Side-chain swaps in a nanobody against 7,8-dihydroneopterin aldolase

The target was 7,8-dihydroneopterin aldolase from Acidihalobacter: MDTVFIRGLRVETRIGVYSWERRIRQILRVDVELASDNARAATSEDIADTVNYAEVADRLHALGVAQDWTLVESYAERAAATILDEFDTPWVRIAVTKEVRLPQRTEVGVVIERGRHPGASA

The starting nanobody, numbered sequentially along its chain: DVQLQASGGGSVQAGGSLRLSCVASQNVGDFYALGWYRQVPGSQRERVALIRKEKIIYAGSVEGRFTISRDNAKNSIYLQMNNLKPEDSAVYYCRATDALDYWGQGTQVTVSS

Every structure and outcome here was computed, so the rankings reflect predictions and not measured affinities.

The first variant combined Lys55Arg and Ile57Val in the binder's CDR2. The starting design, serving as the parent sequence, could not be placed reliably on the target, so none of its residues had assignable contacts. The variant ranked lower. It too lacked a dependable placement, and the paired swaps could not be judged separately.

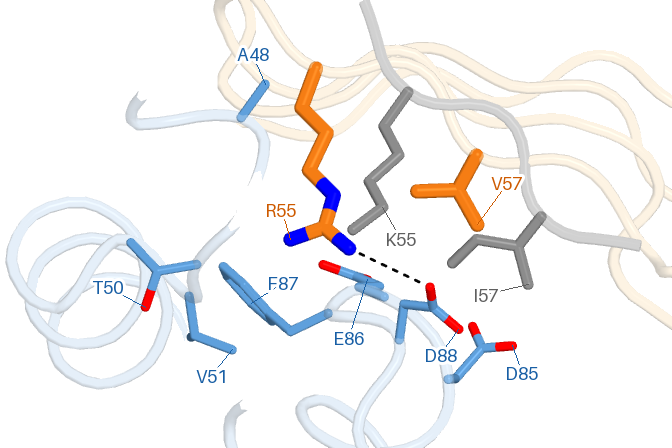
Lys55Arg and Ile57Val with target residues including Asp85, Glu86 and Phe87; old side chains are gray, new ones orange and the target's residues blue. The close-ups each come from a single predicted structure, whose polar contacts are dashed; the discussion ignores those that don't recur across predictions.

Leu100Glu put a negative charge in place of a hydrophobic CDR3 side chain with no known partner. Predicted affinity stayed about level, and the starting sequence was kept. The binding position remained uncertain.

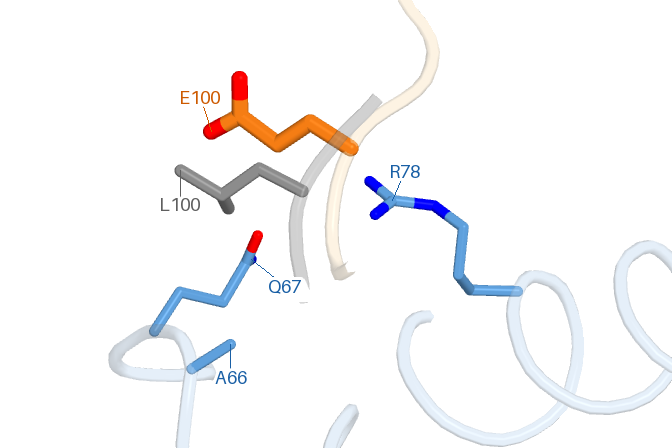
Leu100Glu with the target's Ala66, Gln67 and Arg78.

In CDR2, Arg52Tyr exchanged a flexible, positive side chain for a neutral ring. This variant was predicted to bind worse. No contacts could be trusted, but losing a positive charge might be costly against a target rich in acidic residues.

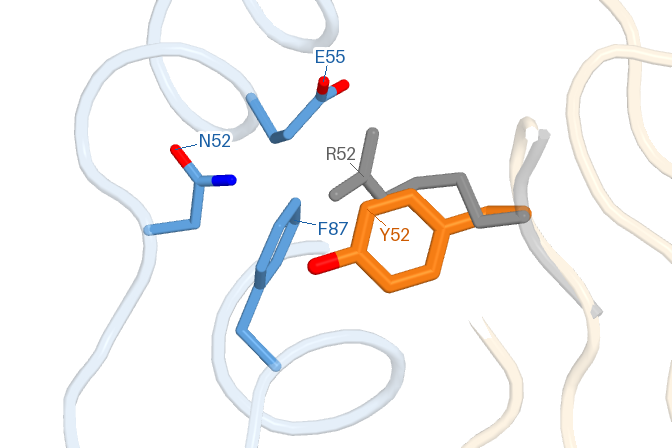
Arg52Tyr, with the two designs superimposed, and the target's Asn52, Glu55 and Phe87.

Lys53Tyr made a similar exchange at the next CDR2 position. The ranking hardly moved, and the swap was not retained. Both models were uncertain, but this charge apparently mattered less than its neighbor in the starting design.

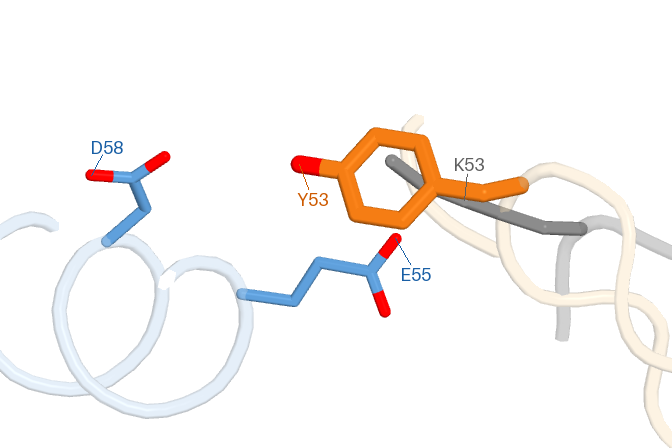
Lys53Tyr with the target's Glu55 and Asp58.

Ala33Ser added a hydroxyl in CDR1, while Arg52Phe placed a nonpolar ring in CDR2. Together they were predicted to destabilize the complex. The placement stayed unresolved. The result fit a preference for arginine at position 52, although the serine may have contributed.

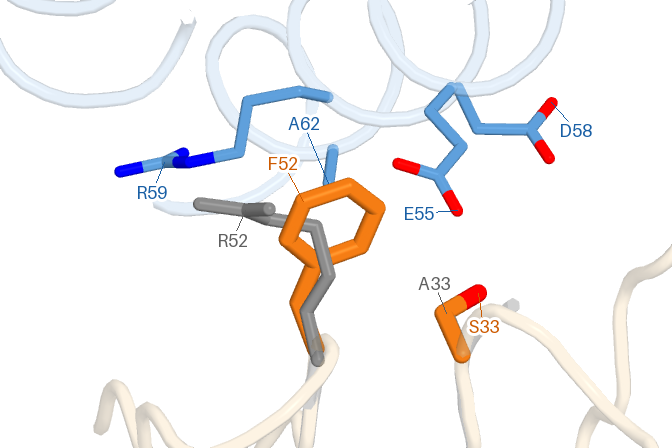
Ala33Ser and Arg52Phe, with the two designs superimposed, and the target's Glu55, Asp58, Arg59 and Ala62.

Ile57Leu moved the branch point of a hydrophobic CDR2 side chain without changing its size. The variant ranked about level with the parent sequence and was set aside. Such a conservative swap plausibly left the surface much as it was.

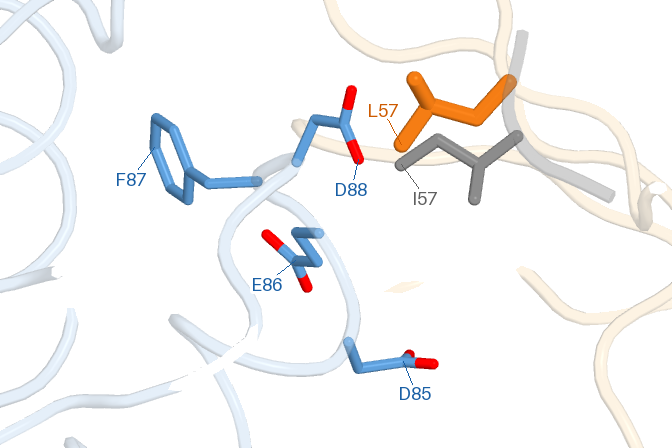
Ile57Leu with the target's Asp85, Glu86, Phe87 and Asp88.

Leu50Tyr introduced a larger, partly polar side chain at the start of CDR2. Predicted affinity fell. The extra bulk may have been hard to accommodate, though the model was too uncertain to show this.

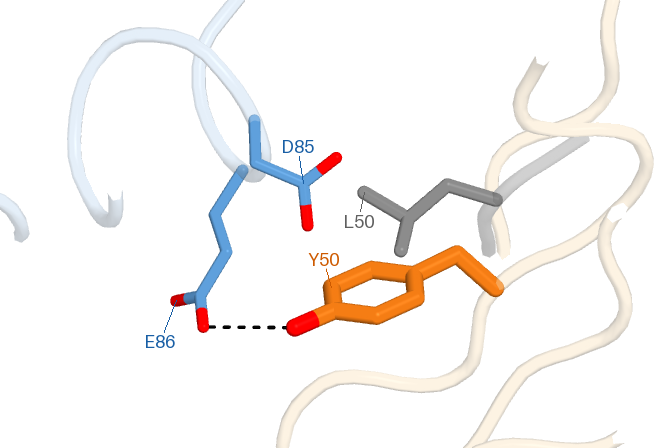
Leu50Tyr with the target's Asp85 and Glu86.

In CDR3, Arg95Asn removed a positive charge and Asp98Trp replaced a small acid with a large ring. The result was expected to be a weaker binder. With no credible binding position, either swap could have been responsible.

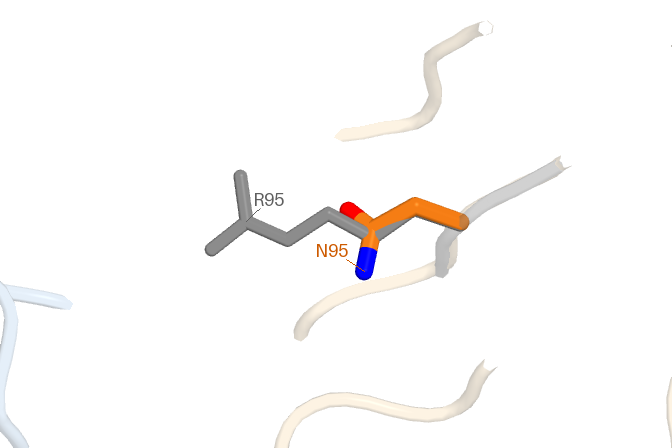
Arg95Asn, with the two designs superimposed and no target residue near enough to draw.

Lys55Arg was then tested alone, keeping the CDR2 charge but spreading it over a broader group. Predicted binding was essentially unchanged, so lysine stayed. The earlier paired loss therefore probably came from Ile57Val or from the combination.

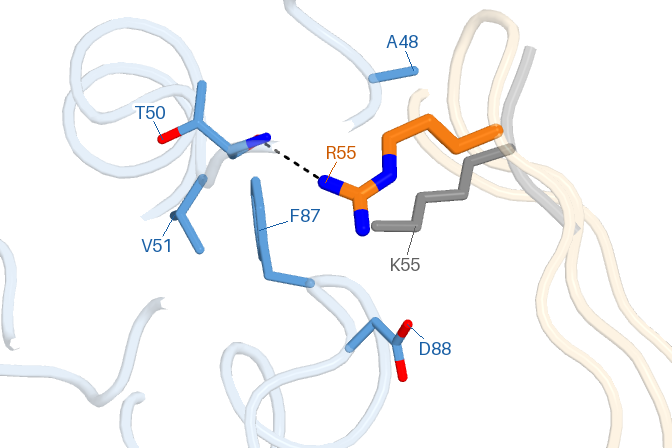
Lys55Arg with the target's Ala48, Thr50, Val51, Phe87 and Asp88.

Arg95His replaced the long CDR3 arginine with a shorter, mostly neutral ring. It ranked below the parent sequence. Contacts were still undefined, but this single swap suggested that the reach or charge of arginine was useful here.

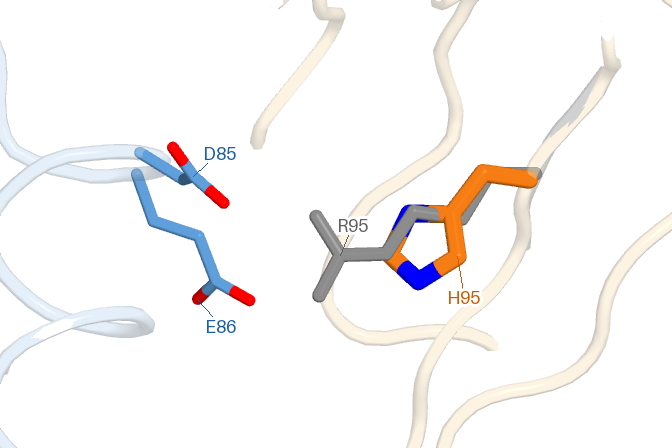
Arg95His with the target's Asp85 and Glu86.

Leu50Lys and Arg95Tyr added a positive charge to CDR2 and took one from CDR3. This pair was predicted to bind worse, again without a settled placement. Preserving net charge was not enough, perhaps because the charge was needed at position 95 or leucine at position 50.

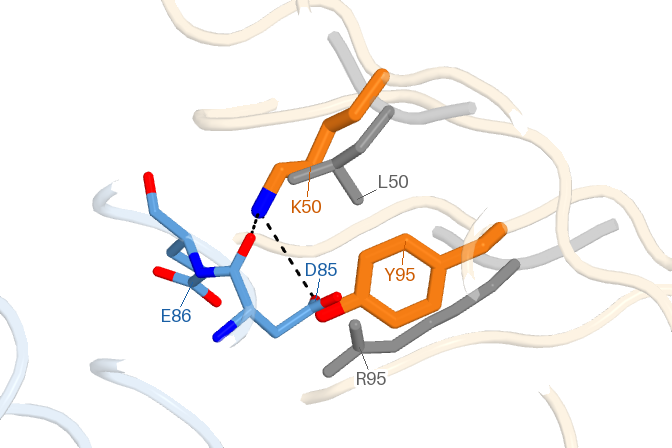
Leu50Lys and Arg95Tyr with the target's Asp85 and Glu86.

Thr97Ser and Asp101Tyr removed a methyl group and a negative charge from CDR3, at positions with no established contacts. Predicted affinity rose, and this variant became the parent sequence. The binder could now be placed: its Ser97 lightly brushed the target's Arg59 and Glu86, and its Tyr101 hydrogen-bonded to Glu86. Removing an acid near that glutamate may have relieved repulsion, but neither swap could be credited alone.

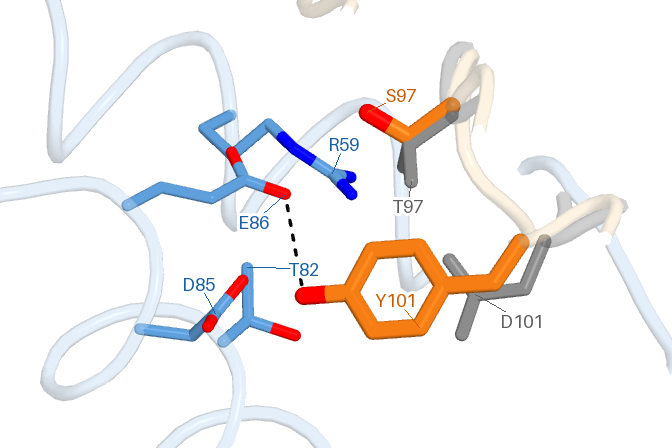
Thr97Ser and Asp101Tyr with the target's Arg59, Thr82, Asp85 and Glu86.

Leu100Tyr was next paired with Tyr101Asp. The binder's Leu100 had grazed the target's Gln67 and Arg78, while Tyr101 had made the hydrogen bond to Glu86. The variant ranked lower and no longer had a reliable placement. Restoring aspartate may have restored the repulsion, although the ring at position 100 could also have interfered.

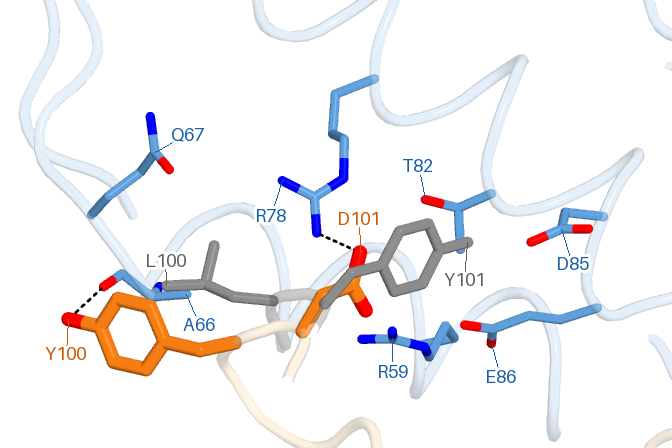
Leu100Tyr and Tyr101Asp with target residues including Gln67, Arg78, Asp85 and Glu86.

Gly29Ser changed a CDR1 residue that had no consistent contact with the target. Predicted affinity held steady, and glycine was kept. Serine found no lasting partner either, which probably explained the indifference.

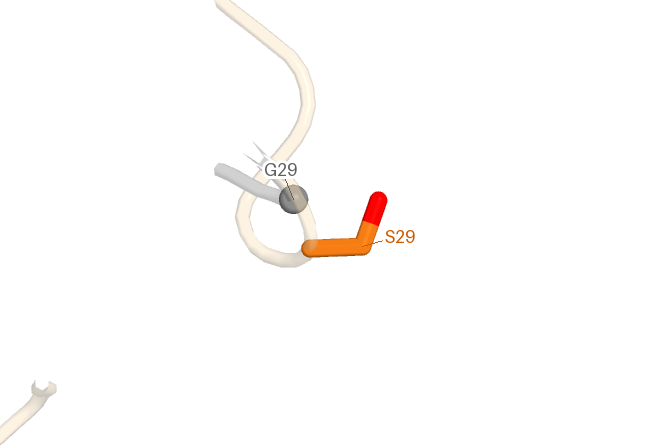
Gly29Ser, with no target residue near enough to draw.

Tyr101Ser shrank the CDR3 side chain that had hydrogen-bonded to the target's Glu86. The swap was predicted to stabilize the complex and was carried forward. Ser101 made no persistent contact, but the interface rearranged. The binder's framework Tyr37 moved its hydrogen bond from the side chain of the target's Asp85 to that residue's backbone. Framework Arg47 gained a hydrogen bond to the backbone of target Phe87, and the binder's Lys55 formed a salt bridge with target Glu55. The binder's Arg52 and Ile57 stopped packing against target Glu86 and Asp88, respectively. The tyrosine's bond was thus dispensable, and a small, neutral residue may have avoided the repulsion of aspartate while letting the binder settle differently.

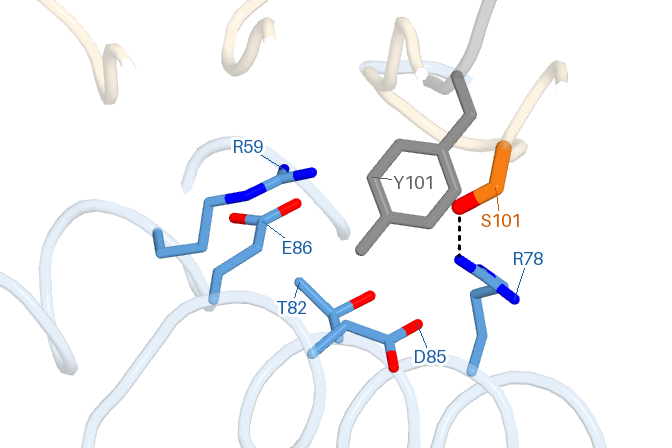
Tyr101Ser with the target's Arg59, Arg78, Thr82, Asp85 and Glu86.

Leu100Glu was tried again in this background, where the leucine made only glancing contact with the target's Gln67 and Arg78. The variant was expected to be a stronger binder and became the parent sequence. Glu100 touched the same residues just as lightly, and the binder's Ser97 lost a hydrogen bond to target Glu86, so the contacts did not explain the gain. Longer-range attraction to Arg78 was possible, though no salt bridge appeared. The same swap had made little difference in the starting design, perhaps because it needed the other CDR3 changes to position it.

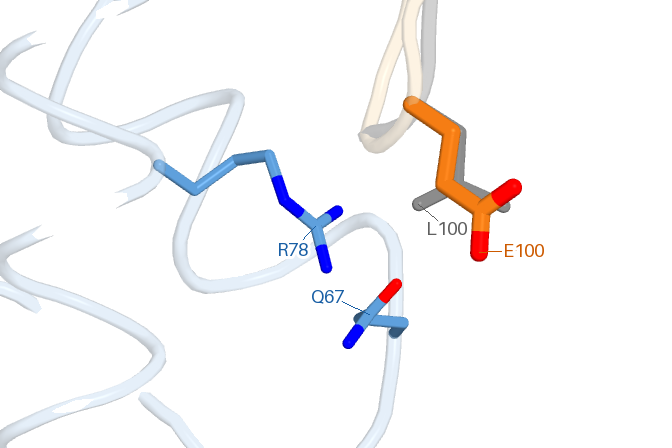
Leu100Glu with the target's Gln67 and Arg78.

Tyr32Arg in CDR1 was combined with Ser97Tyr in CDR3. The binder's Tyr32 had hydrogen-bonded to the target's Asp58 and lain against Arg59 and Ala62, while its Ser97 had hydrogen-bonded to Arg59. Predicted affinity fell sharply, and the model lost its defined placement. A positive charge beside the target's Arg59 could have been repelled, and a ring at position 97 could have crowded the same helix. The effects were not separable.

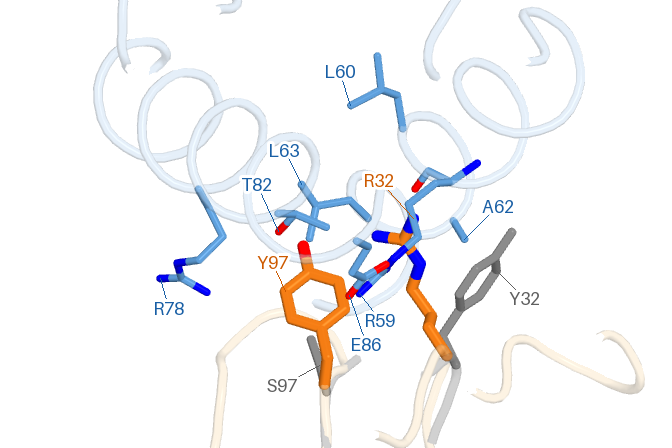
Tyr32Arg and Ser97Tyr, with the two designs superimposed, and target residues including Arg59, Ala62 and Glu86.

Ser97Tyr was also paired with Asp98Gln. Both original CDR3 residues had hydrogen-bonded to the target's Arg59, Asp98 through its backbone. This variant was predicted to bind far worse. Gln98 kept the backbone bond, but Tyr97 bonded instead to target Asp85 and Glu86 and pressed against the latter. The binder's Tyr37 and Arg47 lost their bonds to the backbone of target Asp85 and Phe87, respectively, and its Arg95 no longer packed against Asp85. In exchange, Tyr37 reached the Asp85 side chain, Arg47 formed a salt bridge with target Asp88, and the binder's Arg52 rested on Glu86. These contacts resembled the arrangement before Tyr101Ser, suggesting that bulk had pushed the binder out of a more favorable seat. Ser97Tyr was common to both large losses, but was never tested alone, and removing the Asp98 charge near Arg59 may also have mattered.

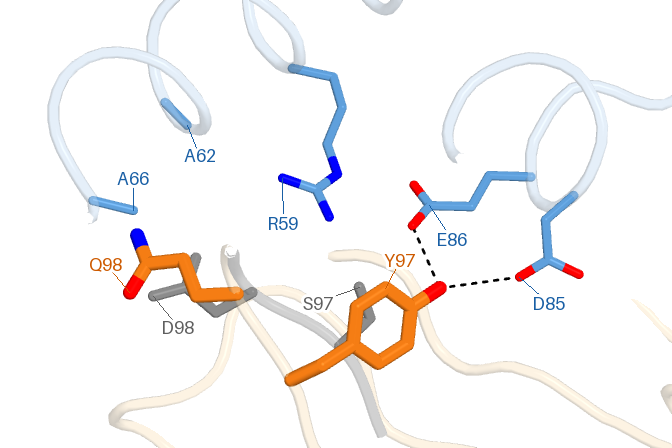
Ser97Tyr and Asp98Gln with the target's Arg59, Ala62, Ala66, Asp85 and Glu86.

Gly29Ser was revisited in the current parent sequence, where this CDR1 glycine still had no regular partner. The two ranked about equally, and the swap was not adopted. Ser29 also stayed clear of the target, and the binder's Arg47 lost a hydrogen bond to the backbone of target Asp85 with no evident predicted cost.

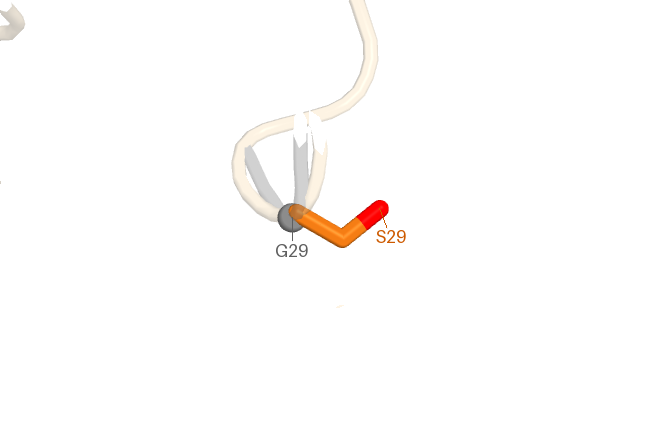
Gly29Ser, with no target residue close enough to be shown.

The best design carried Thr97Ser, Leu100Glu and Asp101Ser, all in CDR3. It ranked far above the start, with moderate confidence in its predicted interface.

Its sequence was: DVQLQASGGGSVQAGGSLRLSCVASQNVGDFYALGWYRQVPGSQRERVALIRKEKIIYAGSVEGRFTISRDNAKNSIYLQMNNLKPEDSAVYYCRASDAESYWGQGTQVTVSS

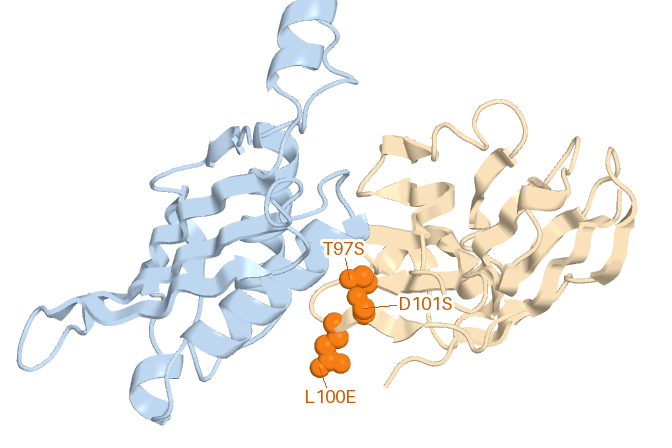
The final complex, with the target pale blue, the binder pale orange and side chains that differ from the start as orange spheres.

The predictions favored positive binder side chains facing the acidic residues of the target's helices. The binder's Arg95 formed salt bridges with Asp85 and Glu86, despite lying near the like-charged Arg59. Its Arg52 and Lys55 paired with target Glu55, and its Lys53 with Asp58. Every variant replacing Arg52 or Arg95 ranked lower, whereas swaps of either lysine alone made little difference in the starting design.

Packing and backbone bonds completed the modelled interface. The binder's Ala33 and Leu50 rested on target Glu86, its Arg47 and Arg52 lay against Phe87, and Tyr37, Arg47 and Arg52 bonded to the target backbone from Asp85 to Phe87. The binder's Tyr32 offered a hydroxyl to target Asp58 and a ring to Arg59 and Ala62. In CDR3, Ser97 and the Asp98 backbone held target Arg59, while Ala99 packed against Ala66 and Gln67 and bonded through its backbone to Arg78.

For this target, the predictions favored keeping those arginines and Tyr32, with small, neutral side chains at binder positions 97 and 101 and glutamate at 100. They weighed against an acid at 101, a ring at 50 and, on the evidence of paired swaps, bulk at 97.